The site on this target, UniProt Q58428, poses a mixed chemical problem: a binder must accommodate charged side chains, a histidine and exposed loop backbone alongside nonpolar proline, leucine and phenylalanine.

Target sequence: SGGKDINYIEVNYEIKKGSLFPPGFVDCNENISYNDEVVLIKDDTFLGIGRALMSGFEMKKAKHGALVNIRNVKS

Starting antibody Fv: VH: QITLKESGPTLVKPTQTLTLTCSFSGFSLTTSGMGVGWIRQPPGKALEWLALIDWDDDKYHTTSLKTRLTISKDTSKNQVVLTMTNMDPVDTATYYCAREYYDFWSGSDAFDIWGQGTTVTVSS VL: ELVLTQPPSVSAAPGQKVTISCSGSSSNIENNYVSWYQQLPGTAPKLLIYENNKRPSGIPDRFSGSKSGTSATLGITGLQTGDEADYYCGTWDTYLRAYVFGGGTELTVL

Computed backbone of the complex, before any changes:
């Protein structure tokens, strides 16, 4: 979308605190950097906040390991 | 029954290239979620992960040895080959291959089946 | 300089309980699944625990795993002399893009 400057990560499930792994990942801003604060969304709905464990470019290709440390989930 | 077996030379000279083959049966690297990794263990020391190749031919190497390691597979022969260049006496170790089982749904992985290991001595 | 730190050795009497710790960081233990491996003397390692706390078929329930923050723990109850082995934690490290093992813990049953 037009929100390329926002550190978004799109997921396919309702998240909880913990980790986002590749099977739950849909898409992201590829310009996210390691250790950036990120917003997690599903169907354009804000779900929570996390910290990137790799770059957005790397997230799009990753098969192993956690992508995001999910720190806060919207209640 | 799933098995893996390491083969290759047991003695190499410093600076030579080591080539090890992992021959396995009971699974295929064409199956999603399957991988084969190499782990070594110097005498009396800890396990050290070296490299991994998965079903999609993605390859991973320990950072400190990345320039010395090459990993490849031949899925028709159920074999994975590890090549390590410029061997040194400190590389003397038992080398294991092991199946990496990747749970495609959760994203977890583990080395669930190991070979018996092959001991490689690097000496002049 | 180990990424995952374990005590070098632990000991306890037959029938007793022991715990083995594994300390790491946010790029590994905190955010990734932890596995434990048992290496009996003269043998290849064997998977003991996966996904932090799950046991493969054939592993008795006196072996257990847990994780809190950047630390994981292997618990062994009802110790037997056959449990004398080296124990390793292992996990993916997202930052290194590599699998890492701890330094290992030698269990002695006295």
């Amino acid at each position: 979308s037009g929100g390329k400057d926002i550190n978004y990560i799109e997921v396919n499930y309702e998240i909880k605190k913990g980790s986002l792994f590749p099977p739950g990942f849909v898409d992201c801003n590829e310009n996210i950097s390691y250790n950036d604060e990120v917003v997690l969304i599903k169907d354009d709905t804000f779900l929570g906040i996390g910290r990137a464990l790799m770059s957005g470019f790397e997230m799009k290709k990753a098969k192993h390991g956690a992508l995001v440390n999910i720190r806060n989930v919207k209640s | 029954q799933i098995t893996l077996k390491e083969s290759g030379p047991t003695l190499v000279k410093p600076t030579q290239t080591l080539t090890l083959t992992c021959s396995f049966s009971g699974f295929s690297l064409t199956t999603s979620g399957m991988g084969v990794g190499w782990i070594r263990q110097p005498p009396g020391k800890a396990l050290e992960w070296l490299a991994l190749i998965d079903w999609d031919d993605d390859k991973y190497h320990t950072t400190s040895l990345k320039t010395r390691l090459t990993i490849s597979k031949d899925t028709s022969k159920n074999q994975v080959v590890l090549t390590m260049t410029n061997m040194d006496p400190v590389d003397t170790a038992t080398y294991y291959c092991a199946r990496e089982y990747y749970d495609f749904w959760s994203g977890s992985d583990a080395f669930d089946i190991w070979g018996q290991g092959t001991t490689v001595t690097v000496s002049s | 300089e180990l990424v995952l730190t374990q005590p070098p050795s632990v000991s306890a009497a037959p029938g007793q309980k022991v715990t083995i710790s594994c300390s790491g960081s946010s790029s590994n233990i905190e955010n990734n699944y932890v596995s434990w491996y048992q290496q009996l003397p003269g043998t290849a390692p064997k998977l003991l625990i996966y996904e932090n706390n799950k046991r493969p078929s054939g592993i008795p329930d006196r072996f257990s795993g847990s994780k809190s923050g950047t630390s994981a723990t292997l618990g062994i109850t009802g110790l037997q002399t056959g449990d004398e082995a080296d124990y390793y934690c292992g996990t993916w490290d997202t930052y290194l893009r590599a699998y890492v093992f701890g330094g290992g813990t030698e269990l002695t049953v006295l």

All structures and binding outcomes here are computed predictions, not measurements. H: and L: mark the binder's heavy and light chains, target residues have no prefix, and numbering is sequential along each chain.

Initially, H:Asp56 and H:Asp58 form salt bridges with Lys63, while H:Tyr60, H:Tyr102 and L:Trp92 surround His64. Each mutant is made from the baseline, the best design so far.

## Mutant 1

Q: Do L:Glu51Asp and L:Ala98Val strengthen or weaken the predicted grip?

A: They weaken it slightly, and are discarded. Neither position, in CDR-L2 and CDR-L3 respectively, contacts the target consistently before or after. His64 exchanges its hydrogen bond with H:Asp109 for bonds with H:Tyr60 and H:Glu100, which does not obviously explain the loss.

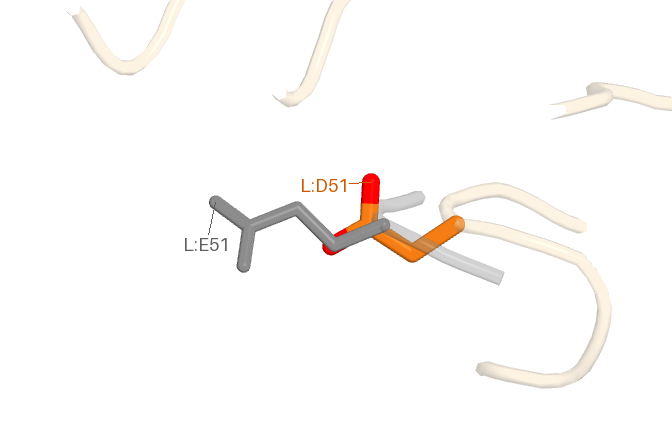
L:Glu51Asp, with no target residue near enough to draw; close-ups show old side chains gray, new ones orange and target residues blue. Throughout, dashed lines are the polar contacts of just the one model drawn; the text goes by what most predictions agree on, which may be fewer bonds.

## Mutant 2

Q: How does predicted affinity change with H:Trp105Val and L:Asn32Met?

A: It holds about steady, so the baseline stays. Either residue at H:105, in CDR-H3, only grazes Pro23. In CDR-L1, methionine gives up asparagine's hydrogen bond to the Ala66 backbone but lies against Phe21, Gly65 and Ala66, so nonpolar contact may offset the lost bond.

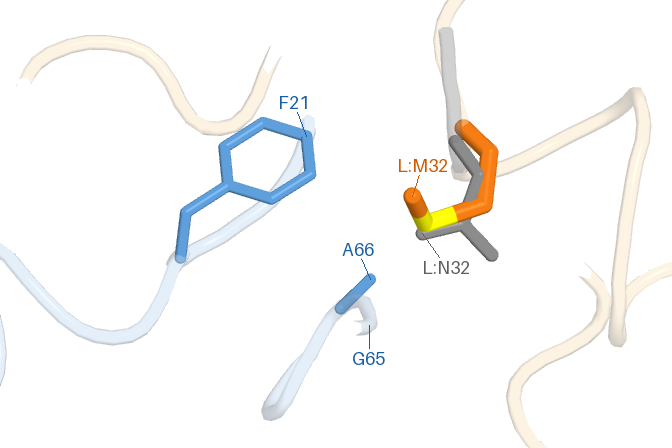
L:Asn32Met beside Phe21, Gly65 and Ala66.

## Mutant 3

Q: Following H:Trp105Arg, L:Glu51Asp and L:Thr94Ser, how does the binder compare with the baseline?

A: It is predicted to bind far better, and all three replacements are kept. In CDR-L3, serine retains threonine's hydrogen bond to the Ala66 backbone but, lacking the methyl, loses the packing against Leu53. H:Arg105 only brushes Pro23, and L:Asp51 has no stable contact.

H:Leu52 now meets His64, whose hydrogen bonds switch to H:Tyr60 and H:Glu100. That switch also occurs in mutants 1 and 2, so it cannot alone explain the gain, and no single replacement can be credited.

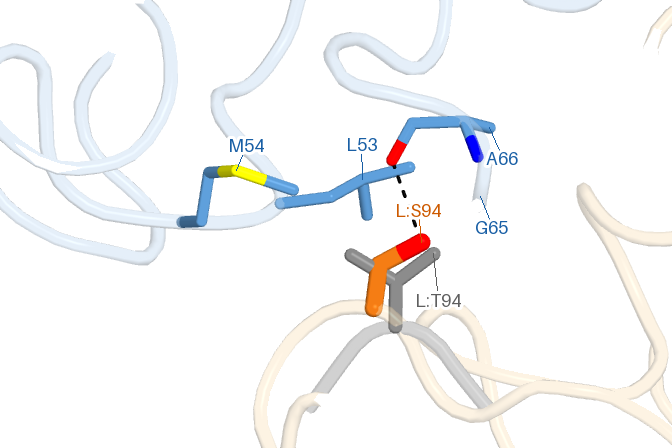
L:Thr94Ser beside Leu53, Met54, Gly65 and Ala66.

## Mutant 4

Q: Do H:Asp54Tyr and H:Arg105Trp tighten or loosen the modelled grip?

A: Neither appreciably, and the baseline stands. In CDR-H2, tyrosine packs against and hydrogen-bonds to His64, which aspartate hardly reaches, while tryptophan rests on Pro23. Losing the H:Asp58 salt bridge to Lys63 and the H:Tyr60 bond to His64 may cancel these gains.

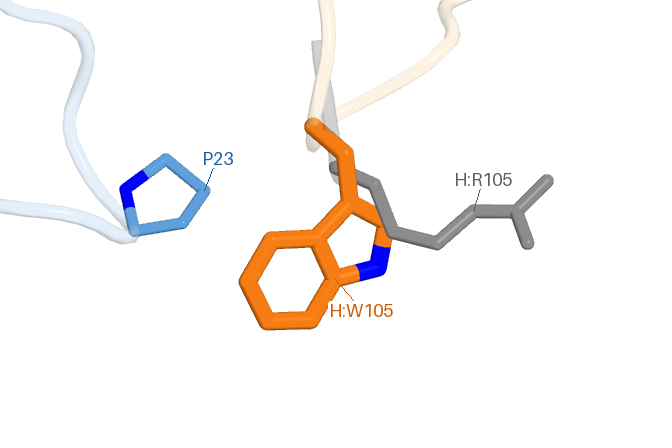
H:Arg105Trp beside Pro23.

## Mutant 5

Q: What happens to predicted affinity with H:Arg105Trp, L:Glu30Tyr and L:Leu96Lys?

A: It stays level, and nothing is kept. Tryptophan and tyrosine turn marginal contacts into packing against Pro23 and Asn69 respectively, and H:Phe104 settles on Pro22 and Pro23. L:96 remains unengaged, while H:Leu52 leaves His64. Added packing evidently need not improve the prediction.

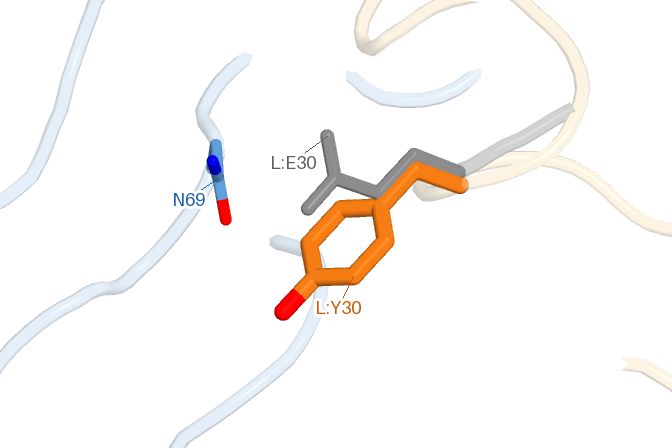
L:Glu30Tyr beside Asn69.

## Mutant 6

Q: With H:Tyr60Lys, L:Asn31Gln and L:Ser94Ile, how does binding compare with the baseline?

A: It is predicted to be far worse, and the mutant is dropped. Lysine loses tyrosine's packing and hydrogen bond with His64. Isoleucine reaches Leu53 but has no hydroxyl for the Ala66 backbone, whereas glutamine preserves asparagine's bonds to Ser19.

The H:Glu100 bond to His64 and the H:Asp58 bridge to Lys63 also disappear, although other aspartates step in. Disrupted polar contacts are a plausible cause, but no replacement is tested alone.

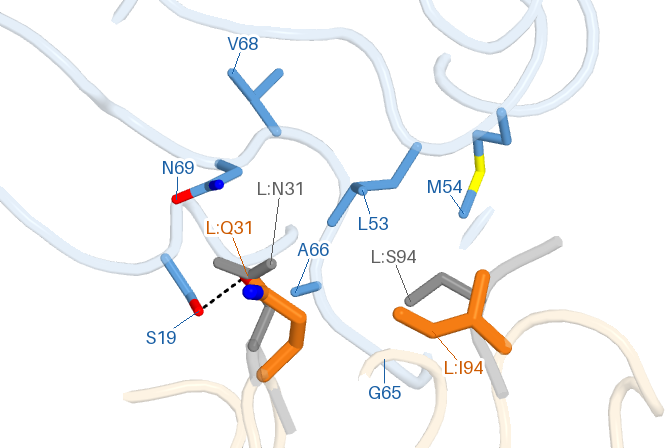
L:Asn31Gln and L:Ser94Ile near Ser19, Leu53, Ala66 and Asn69.

## Mutant 7

Q: Do H:Ser32Lys, H:Arg105Trp and L:Leu96Lys weaken or strengthen the computed grip?

A: They strengthen it slightly and enter the baseline. Tryptophan, joined by H:Phe104, lies against Pro23, which arginine only skims; aromatic faces generally suit proline's ring. Neither H:32 nor L:96 engages the target before or after. Mutant 5 gains similar packing without benefit, so the cause is uncertain.

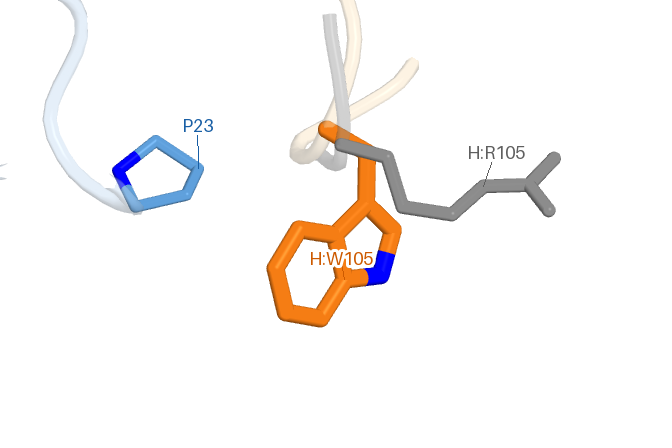
H:Arg105Trp next to Pro23.

## Mutant 8

Q: How does predicted affinity respond to H:Lys32Ser and H:Trp55Phe?

A: It hardly moves, leaving the baseline in place. These CDR-H1 and CDR-H2 positions lack lasting target contact in either form. Elsewhere, H:Tyr60 regains packing against His64, while H:Tyr102 loses its bond to the Lys63 backbone.

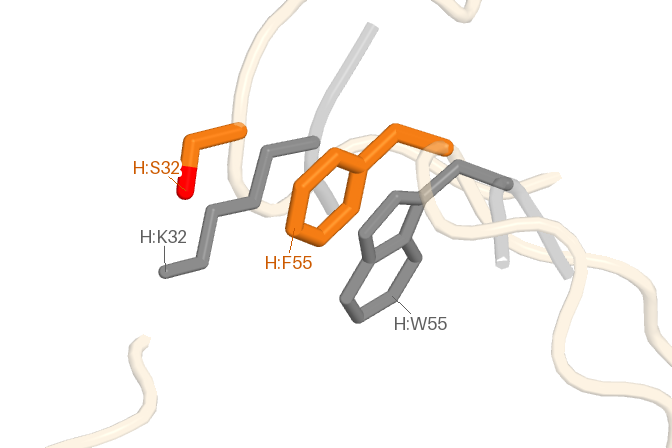
H:Lys32Ser and H:Trp55Phe, with no target residue near enough to draw.

## Mutant 9

Q: After H:Lys32Ser, H:Trp105Tyr and L:Tyr95Trp, how does the binder fare against the baseline?

A: It is predicted to bind worse and is set aside. H:32 stays out of contact, and tyrosine at H:105 largely loses touch with Pro23. L:Trp95 meets Tyr34, as the original tyrosine does. Reduced proline packing or extra bulk at L:95 could be responsible.

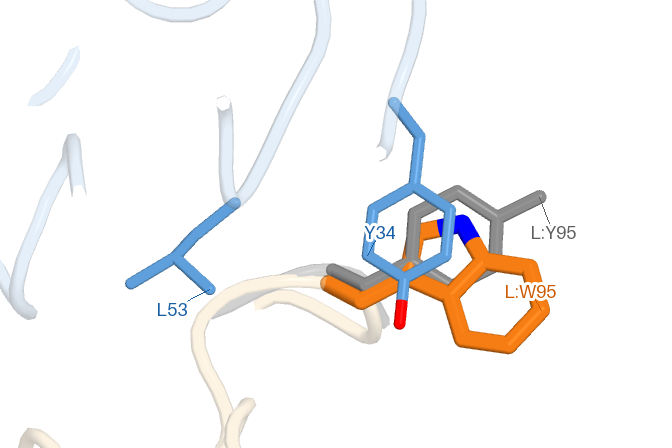
L:Tyr95Trp beside Tyr34 and Leu53.

## Mutant 10

Q: Do H:Lys32Ser and H:Asp109Gln loosen or tighten the predicted grip?

A: They tighten it slightly, and both are carried forward. H:32 remains unengaged, and glutamine in CDR-H3, like the baseline's aspartate, only grazes His64. H:Tyr60 recovers its packing there, as it does without benefit in mutant 8. A neutral side chain may suit a histidine already partnered by H:Glu100.

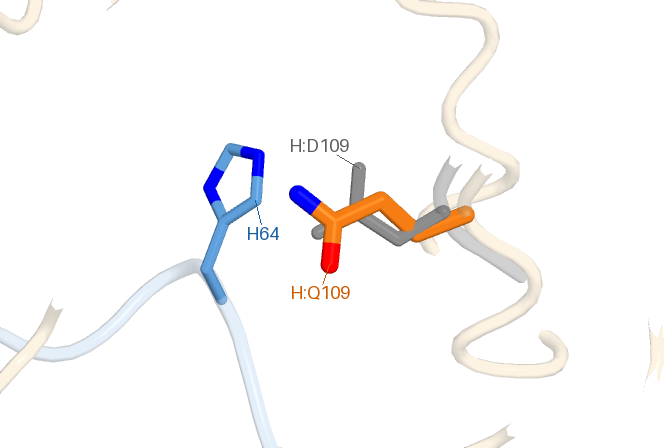
H:Asp109Gln beside His64.

## Mutant 11

Q: What change in predicted affinity follows H:Trp55Tyr and H:Gln109His?

A: Essentially none, so neither is adopted. H:55 still has no steady partner, and histidine is as peripheral to His64 as glutamine. L:Tyr33 gains contact with Phe21, perhaps balancing a lost backbone bond between L:Tyr95 and Leu53 and the approach of L:Arg97 to the similarly charged Lys61.

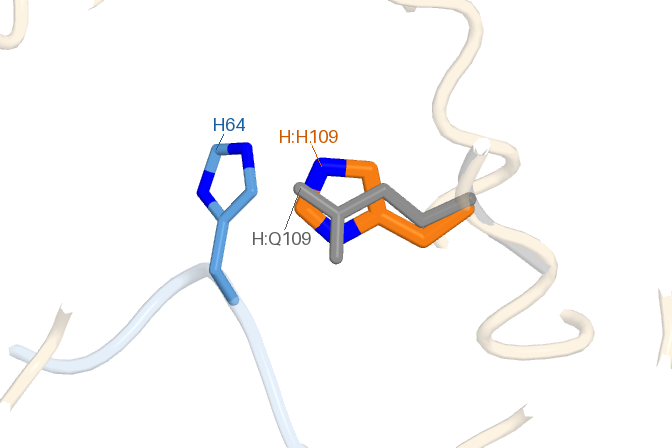
H:Gln109His beside His64.

## Mutant 12

Q: Following H:Trp105Tyr alone, how does the binder compare with the baseline?

A: It is expected to bind comparably, and tryptophan stays. Here both rings pack against Pro23, suggesting that either aromatic serves. This points toward L:Tyr95Trp as the liability in mutant 9, although the backgrounds differ.

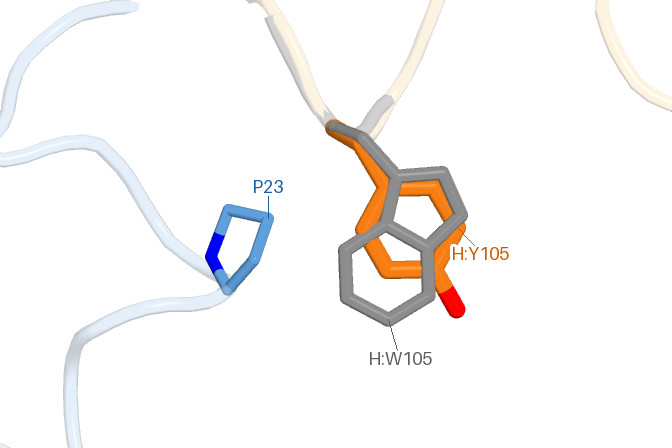
H:Trp105Tyr beside Pro23.

## Mutant 13

Q: Do H:Trp55Tyr and H:Gln109Leu strengthen or weaken the modelled grip?

A: The grip is essentially unchanged, and the baseline holds. H:55 remains off the interface. Leucine makes fuller contact with His64 than glutamine does, to no evident advantage, so H:109 appears not to need an amide.

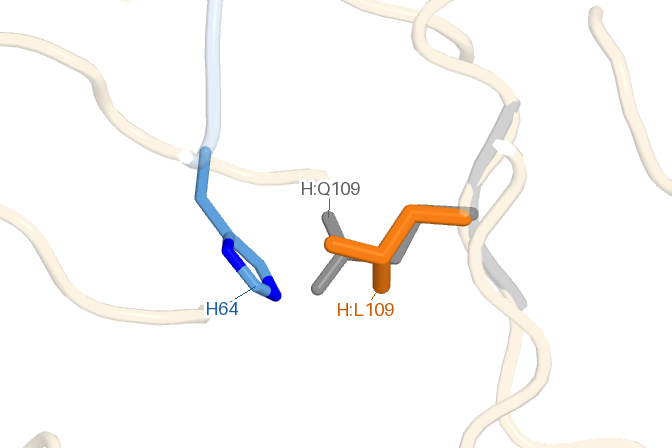
H:Gln109Leu beside His64.

## Mutant 14

Q: How do H:Ser106Glu and H:Gln109Asp affect predicted affinity?

A: It falls, and both are rejected. Glutamate, like serine, only brushes Phe21. Aspartate now packs against and hydrogen-bonds to His64, but H:Tyr60 loses its bond there, H:Tyr102 shifts its bond from the Lys63 backbone to that of Gly65, and H:Phe104 leaves Pro22. Extra negative charge may unsettle CDR-H3, consistent with mutant 10.

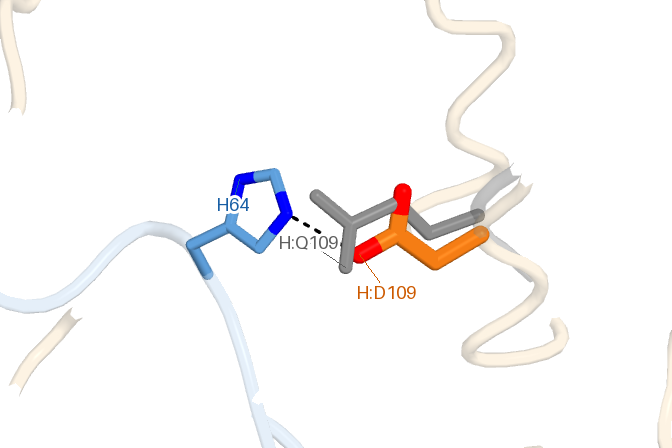
H:Gln109Asp beside His64.

## What the target wants

Mutant 10 is the best design overall, predicted to bind far better than the start, with a confidently modelled interface. Its net replacements are H:Asp109Gln, L:Glu51Asp, L:Thr94Ser and L:Leu96Lys.

Final sequence: VH: QITLKESGPTLVKPTQTLTLTCSFSGFSLTTSGMGVGWIRQPPGKALEWLALIDWDDDKYHTTSLKTRLTISKDTSKNQVVLTMTNMDPVDTATYYCAREYYDFWSGSQAFDIWGQGTTVTVSS VL: ELVLTQPPSVSAAPGQKVTISCSGSSSNIENNYVSWYQQLPGTAPKLLIYDNNKRPSGIPDRFSGSKSGTSATLGITGLQTGDEADYYCGTWDSYKRAYVFGGGTELTVL

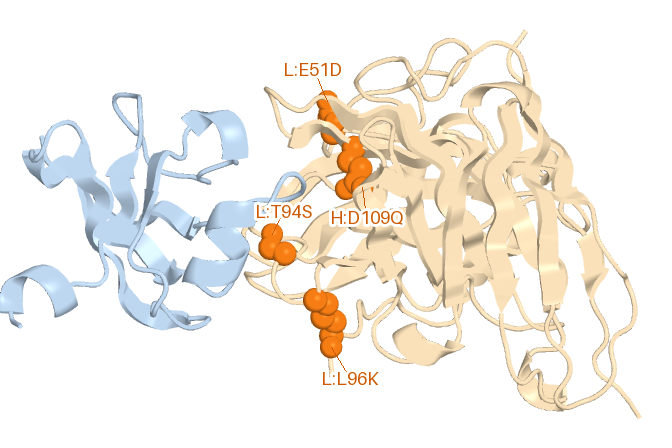
The final complex, with the target pale blue, the binder pale orange and side chains that differ from the start as orange spheres.

The predictions favor an interface centered on the loop from Lys63 to Ala66. Carboxylates at H:56 and H:58 pair with Lys63. The aromatics H:Tyr60, H:Tyr102 and L:Trp92 enclose His64, which hydrogen-bonds to H:Tyr60 and H:Glu100. Small polar side chains at L:94 and L:32 bond to the Ala66 backbone, though methionine seems tolerated at L:32.

Around this core, the favored design places aromatics at H:104 and H:105 against the prolines, an amide at L:31 against Ser19, L:Tyr95 against Tyr34, and L:Arg97 in a salt bridge with Glu58. Various neutral residues fit H:109.

The predictions discourage lysine at H:60 together with isoleucine at L:94, added acids at H:106 and H:109, and probably tryptophan at L:95, though each warning rests on combined replacements.